Interviewer: One lysine on this target sits within reach of two acidic side chains on the binder. The target is the C-terminal region of TonB from Moheibacter sediminis, and the design is a 94-residue minibinder.

Target: MIIYTIRQIQSNSDTQNEKPIIYTAIEKEAVFKGGDSKLNQYISQHLNIPESAHNFSGKVIVNFVVNEDGSVSNIEIKQTIPIELKNEIEKLFKNMPNWTPAKSEGKNVKMRKIFPVLFSGNE

Starting design: DEWLMLAFDDKGNLQKLIYRSKGATDAVDYTSFTLDDDQTADERREMLEQFPEVVTFTFDDDGNLKEISLTIDGKIYTLKQKKGPNFELTVRDV

In silico complex, binder last:
Amino acid sequence: MIIYTIRQIQSNSDTQNEKPIIYTAIEKEAVFKGGDSKLNQYISQHLNIPESAHNFSGKVIVNFVVNEDGSVSNIEIKQTIPIELKNEIEKLFKNMPNWTPAKSEGKNVKMRKIFPVLFSGNE
Amino acid sequence: DEWLMLAFDDKGNLQKLIYRSKGATDAVDYTSFTLDDDQTADERREMLEQFPEVVTFTFDDDGNLKEISLTIDGKIYTLKQKKGPNFELTVRDV
Repeated sequence: MIIYTIRQIQSNSDTQNEKPIIYTAIEKEAVFKGGDSKLNQYISQHLNIPESAHNFSGKVIVNFVVNEDGSVSNIEIKQTIPIELKNEIEKLFKNMPNWTPAKSEGKNVKMRKIFPVLFSGNE
Repeated sequence: DEWLMLAFDDKGNLQKLIYRSKGATDAVDYTSFTLDDDQTADERREMLEQFPEVVTFTFDDDGNLKEISLTIDGKIYTLKQKKGPNFELTVRDV
């Protein structure tokens, strides 16, 4: 795996080489246990699709934070979707099992995730 | 600090895309959003509009990622697909 990390460095020192800095800023990203496949399976099994959204189809982009303890918070959906569906998605994400948190410099850290959930209608 | 982290596998496929804006409390993992394989061209365009203006993506005619550019502190950092699966990083002054 080849990793590039590009960062702005505010320098008050004599260091002036313009070489790109290659290092791992995030040692481990936040993941649902078992990965995106298991996350999609969990959503399919536990999401209650309200009657008002029975025919909804398309992608819903869910923004949320995985905290240092693996809990999910700050759930946000910026798209206009049926309000009862939005409430059910937010409820599902809030009540998820703890994720494996992101790690940086040997410490668990918060990480924001942006995840597309596909709705194909009738399901 | 502002930074963009990218990871590529040995085939040159993007595996991680994580960005932290200046002053942010947490970094954002765009990987799942960016790597959604079933995207239409319109969905991809809408996705890319959610990235900060300092990051630019270029795709080839087949929709494959060709180039990523990031401008920080008067410098342009460019990751450009080379022959085979590899990306090459170049840096230049604006």

What surrounds that lysine?

Designer: It is target K59, paired with binder D36 and E43. The binder's third strand lies along target R112 to F115, while its first strand pairs with target I2, Y4 and I6. Every structure and binding outcome here comes from computation, with nothing measured. Each mutant is compared with the template, the best design so far.

Interviewer: Binder Y77, on the sixth strand, rests against target I6. What does Y77K do?

Designer: It is predicted to weaken binding greatly, and no reliable pose emerges. A charged lysine is probably a poor substitute for a ring covering a hydrophobic side chain.

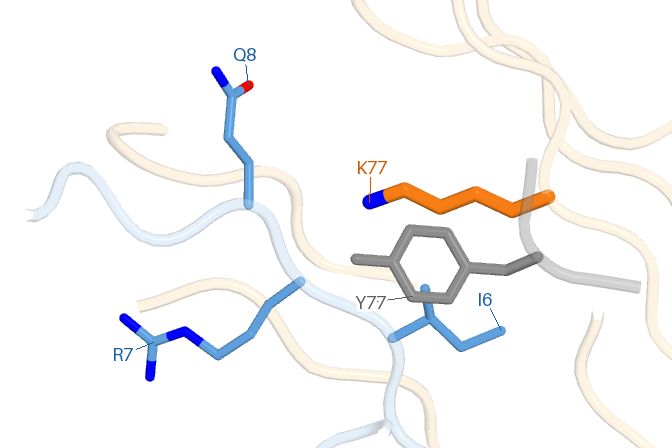
Binder Y77K, overlaid on the template's pose near target I6, R7 and Q8, with the old side chain gray, the new one orange and the target's residues blue. In every panel, a dashed line is a polar contact in that particular model; the text counts only contacts that most of the models share.

Interviewer: And D73Q, in a binder loop that touches target Q8?

Designer: That mutant is expected to be a much weaker binder, with no dependable placement on the target. Aspartate may support the loop's shape or suit the positive charge of nearby target R7, but the Q8 contact alone does not explain it.

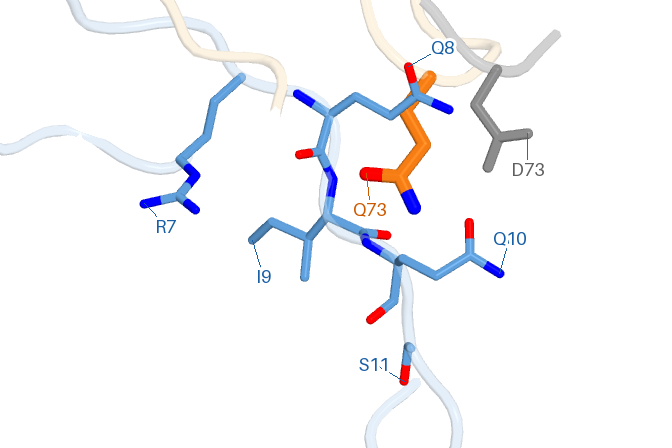
Binder D73Q, overlaid on the template's pose beside target R7 to S11.

Interviewer: Binder D38, another loop residue, only grazes target K59. How about D38G?

Designer: It is expected to hurt badly, and the pose becomes uncertain. Glycine removes a negative charge near the lysine and loosens the backbone, either of which could matter.

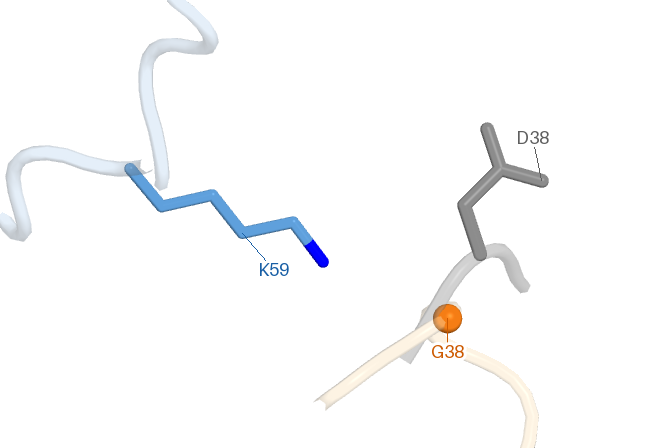
Binder D38G, overlaid on the template's pose near target K59.

Interviewer: A7P changes a first-strand binder residue that leans on target M1. What happens?

Designer: Predicted binding weakens sharply, and the complex cannot be placed with confidence. Proline lacks an amide hydrogen and restricts the backbone, so it probably distorts the strand where binder L6 and F8 hydrogen-bond to the target.

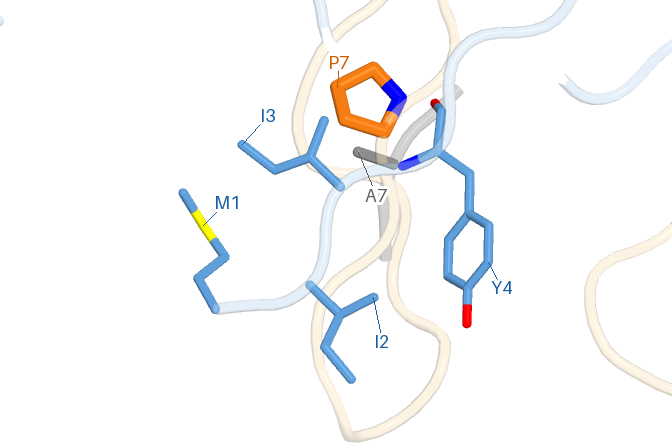
Binder A7P beside target M1, I2, I3 and Y4.

Interviewer: Binder E43, in the helix, lies against target K59 and forms a salt bridge with it. What about E43M?

Designer: The change is expected to hurt, and it leaves no trustworthy pose. Methionine offers a long side chain without the charge, which suggests that the attraction to K59 is useful in this template.

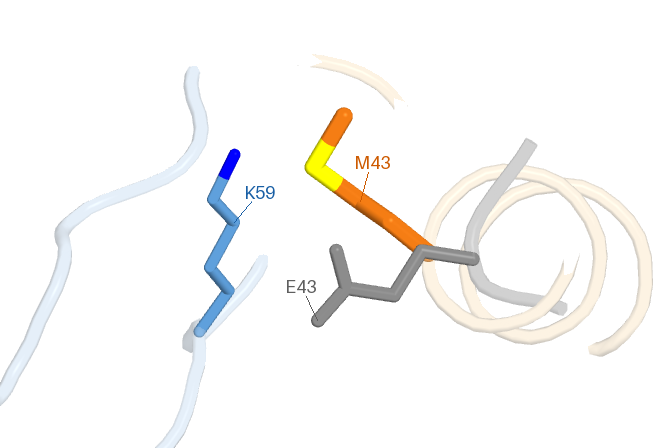
Binder E43M near target K59.

Interviewer: Binder V28, in the loop before the third strand, contacts target R112 and I114. What does V28P do?

Designer: It is predicted to strengthen binding, and it becomes the template. P28 sits against target V65, K110 and M111. Binder S32 gains a backbone hydrogen bond with target I114, while binder Q39 and Q50 reach target K59 and K78, respectively. Proline may stiffen the loop and set the following strand in a better alignment. The E43 salt bridge disappears, so this arrangement seems able to do without it.

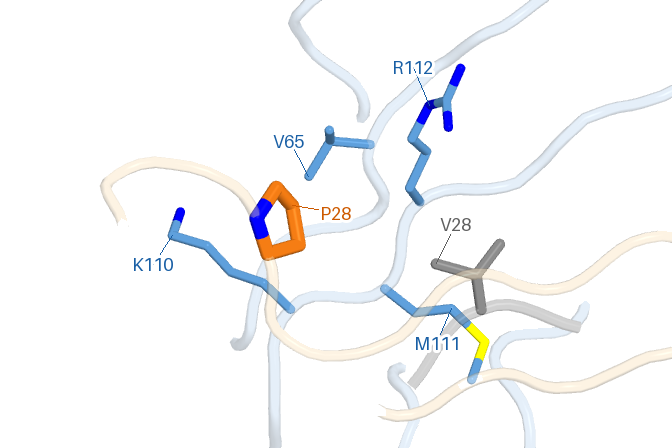
Binder V28P, with the old binder overlaid on the new pose, near target V65, K110, M111 and R112.

Interviewer: D1V and M5L come together. Binder D1, at the chain's tip, forms a salt bridge with target R7, and M5, on the first strand, touches target I3. How does the pair fare?

Designer: This mutant is expected to be a stronger binder, and both changes carry forward. V1 just brushes target Q8, while L5 contacts target I3 and T24. Farther away, binder T34 meets target F115 and P116, and binder Q39 also reaches P116, though binder I72 loses target R7. Better nonpolar packing may contribute, but this comparison cannot divide the credit.

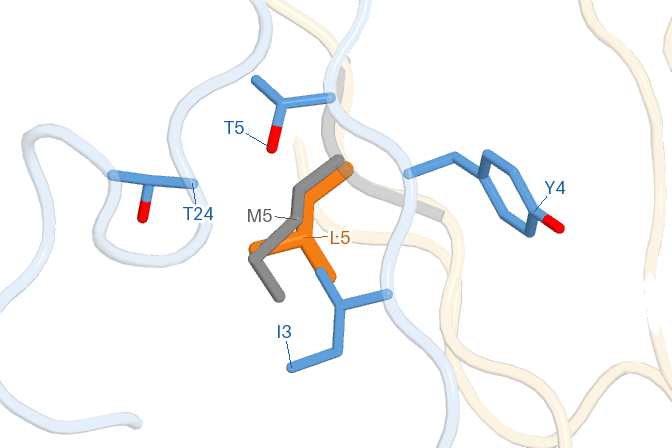
Binder M5L beside target I3, Y4, T5 and T24.

Interviewer: What if V1D restores the aspartate, replacing that light touch on target Q8 while L5 stays?

Designer: It is expected to hurt a great deal. D1 finds no lasting partner, so the old salt bridge does not return. Binder T34 also loses its backbone bond to target I114 and its contact with F115. Valine therefore appears to matter in this background, though its few local contacts do not say why.

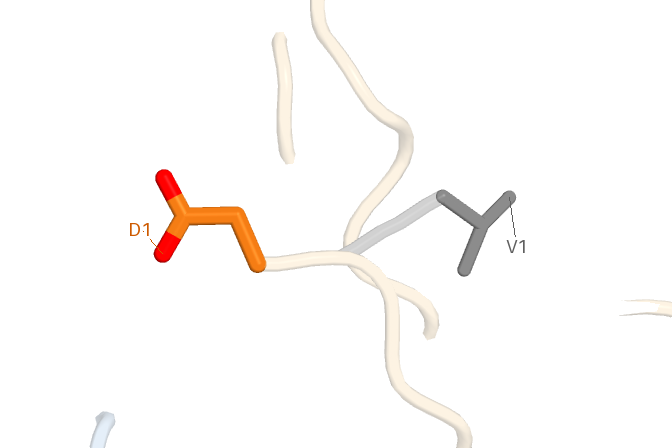
Binder V1D, with the old binder overlaid on the new pose and no target residue close enough to draw.

Interviewer: Binder A7 still lies against target M1. What does A7V give?

Designer: Predicted binding is essentially unchanged, so the template stays. V7 keeps the M1 contact, and binder L5 trades target I3 for T5. Unlike proline, valine suits a strand, but its extra bulk seems to add little.

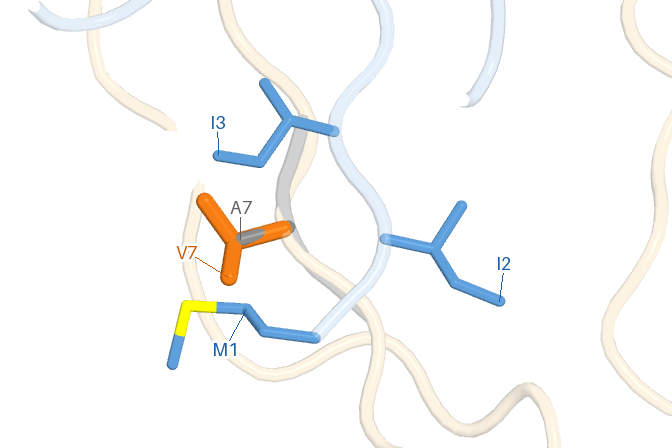
Binder A7V beside target M1, I2 and I3.

Interviewer: Binder Q39, in a loop, touches both target K59 and P116. And Q39V?

Designer: That is predicted to weaken binding. V39 retains K59 but misses P116, which binder T34 also loses. The shorter, branched side chain probably cannot span both target residues.

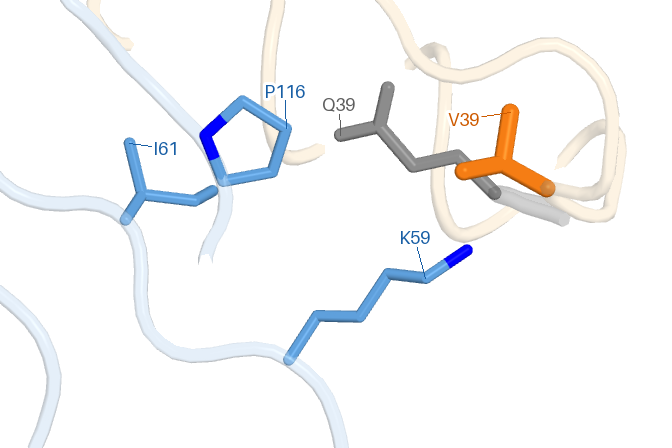
Binder Q39V near target K59, I61 and P116.

Interviewer: L5Y puts a ring where the binder's leucine meets target I3 and T24. What is the prediction?

Designer: A weaker binder is expected. Y5 touches the same two residues, but binder T34 loses target P116 and binder L89 loses target I6. The larger ring may nudge the partners out of their fit, although the local contacts show no obvious problem.

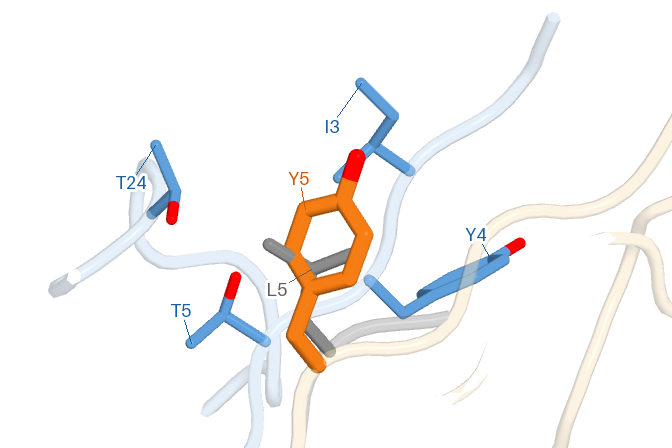
Binder L5Y beside target I3, Y4, T5 and T24.

Interviewer: Binder F33, on the third strand, rests on target I114. How does F33L compare?

Designer: It is expected to help, and this mutant takes over as the template. L33 keeps the I114 contact. Binder R20 gains a salt bridge with target E105, binder L6 meets target I6, and binder E46 meets target I61, while a few other contacts drop away. A smaller hydrophobic side chain may let the surrounding surfaces settle together.

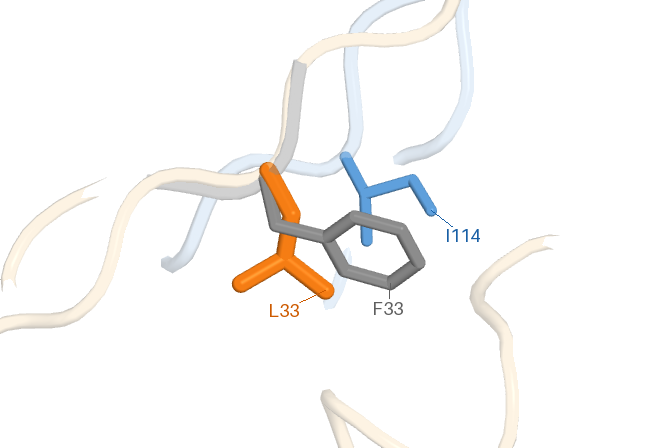
Binder F33L against target I114.

Interviewer: Binder D10 sits in a loop, scarcely reaching target M1. What comes of D10F?

Designer: It is expected to make no real difference, and it is not kept. F10 lies against target I2, and binder Q15 picks up target M1. Extra packing at this edge apparently offers little net benefit.

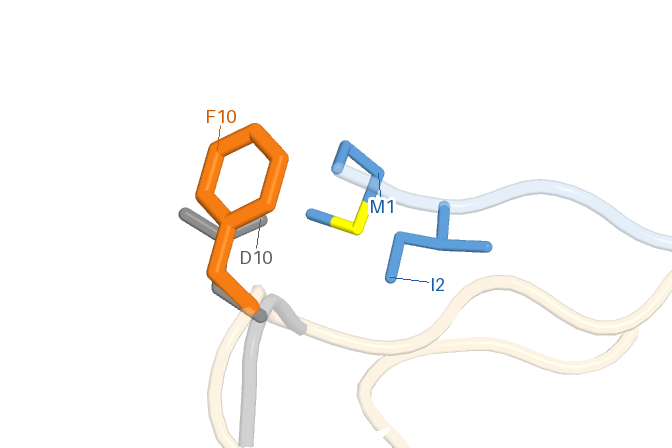
Binder D10F near target M1 and I2.

Interviewer: Now take S32V with F51W. Binder S32, on the third strand, hydrogen-bonds to target E29, touches M111, and makes backbone bonds with R112 and I114. Binder F51, in a loop, grazes target I114. What follows?

Designer: Together they are predicted to weaken binding severely. V32 keeps M111 and R112 but loses the bonds to E29 and I114, while W51 presses against I114. Valine has no hydroxyl to offer the glutamate, and tryptophan could crowd the strand pairing. Either change, or both, may be responsible.

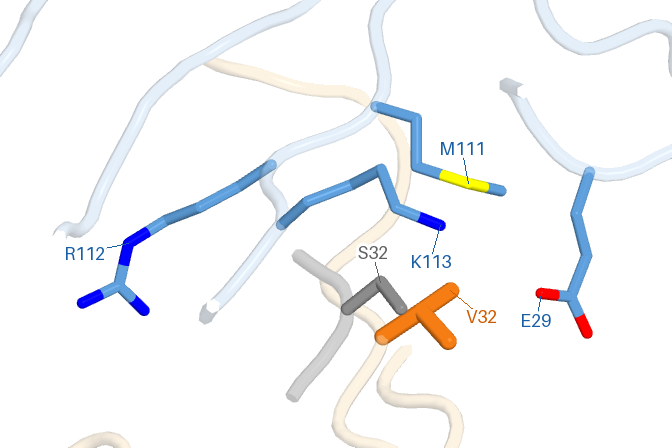
Binder S32V among target E29, M111, R112 and K113.

Interviewer: Binder Q39 still spans target K59 and P116. What about Q39A?

Designer: This one is expected to hurt. A39 hardly reaches K59 and loses P116, and binder L6 and L89 both lose target I6, although binder E43 regains its salt bridge. Alanine and valine both fall short of P116, which suggests that glutamine's length matters.

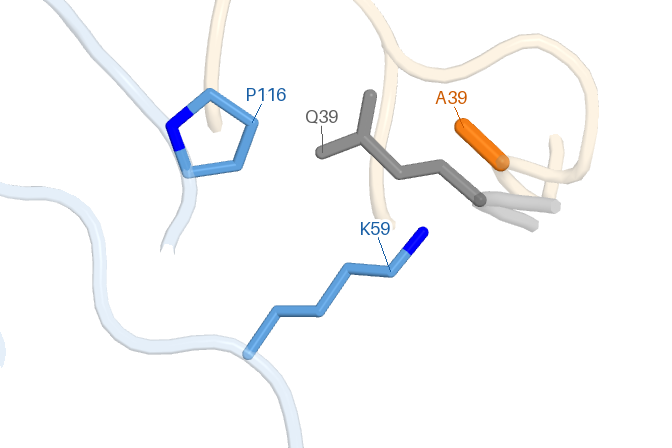
Binder Q39A near target K59 and P116.

Interviewer: Consider L4E with D36S. Binder L4, on the first strand, makes a backbone bond with target I6, and binder D36, in a loop, forms a salt bridge with target K59. What happens?

Designer: The mutant is expected to be a far weaker binder. E4 hydrogen-bonds to the backbone of target A25 instead, and S36 has no stable contact. Binder T34 also loses its backbone bond with target I114. Disrupted strand pairing and the missing charge are both plausible causes, and neither is isolated.

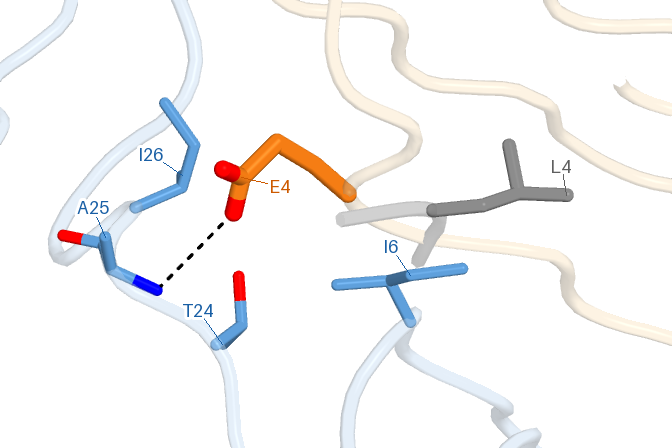
Binder L4E near target I6, T24, A25 and I26.

Interviewer: Which design comes out best overall?

Designer: The one carrying D1V, M5L, V28P and F33L. It is predicted to bind much more strongly than the starting design, with a confidently modelled interface.

Final design: VEWLLLAFDDKGNLQKLIYRSKGATDAPDYTSLTLDDDQTADERREMLEQFPEVVTFTFDDDGNLKEISLTIDGKIYTLKQKKGPNFELTVRDV

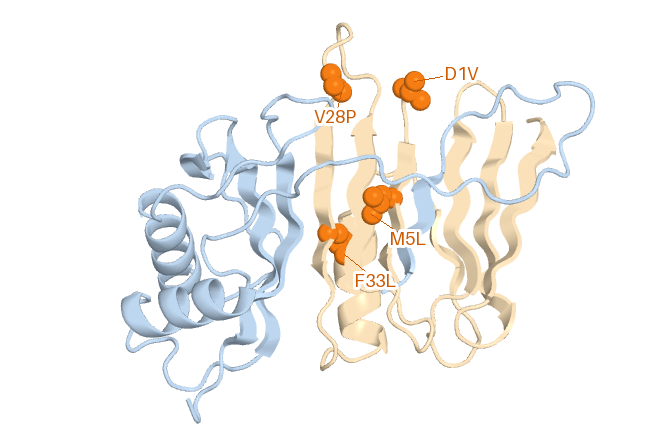
The whole final complex, with the target pale blue, the binder pale orange and the side chains that differ from the start as orange spheres.

Interviewer: So what does this target want from a binder?

Designer: The predictions favor two stretches of backbone pairing. Binder L4, L6 and F8 pair with target I6, Y4 and I2, while binder Y30, S32 and T34 pair with target R112 and I114. Around these, they favor nonpolar cover, with binder Y77 over target I6, and binder L33 and M47 against target I114. The small hydroxyl of binder S32 suits target E29. At target K59, they favor the acidic binder residues D36 and D38, plus Q39, which is long enough to reach target P116 as well.

Elsewhere on the binder, the predictions favor valine at position 1, proline in the loop at 28 and aspartate at 73. They argue against proline within the first strand, lysine at 77, tyrosine at 5 and shorter side chains at 39. Added bulk at 7 or 10 brings no predicted gain, so a new contact is worth judging by what happens to the whole interface.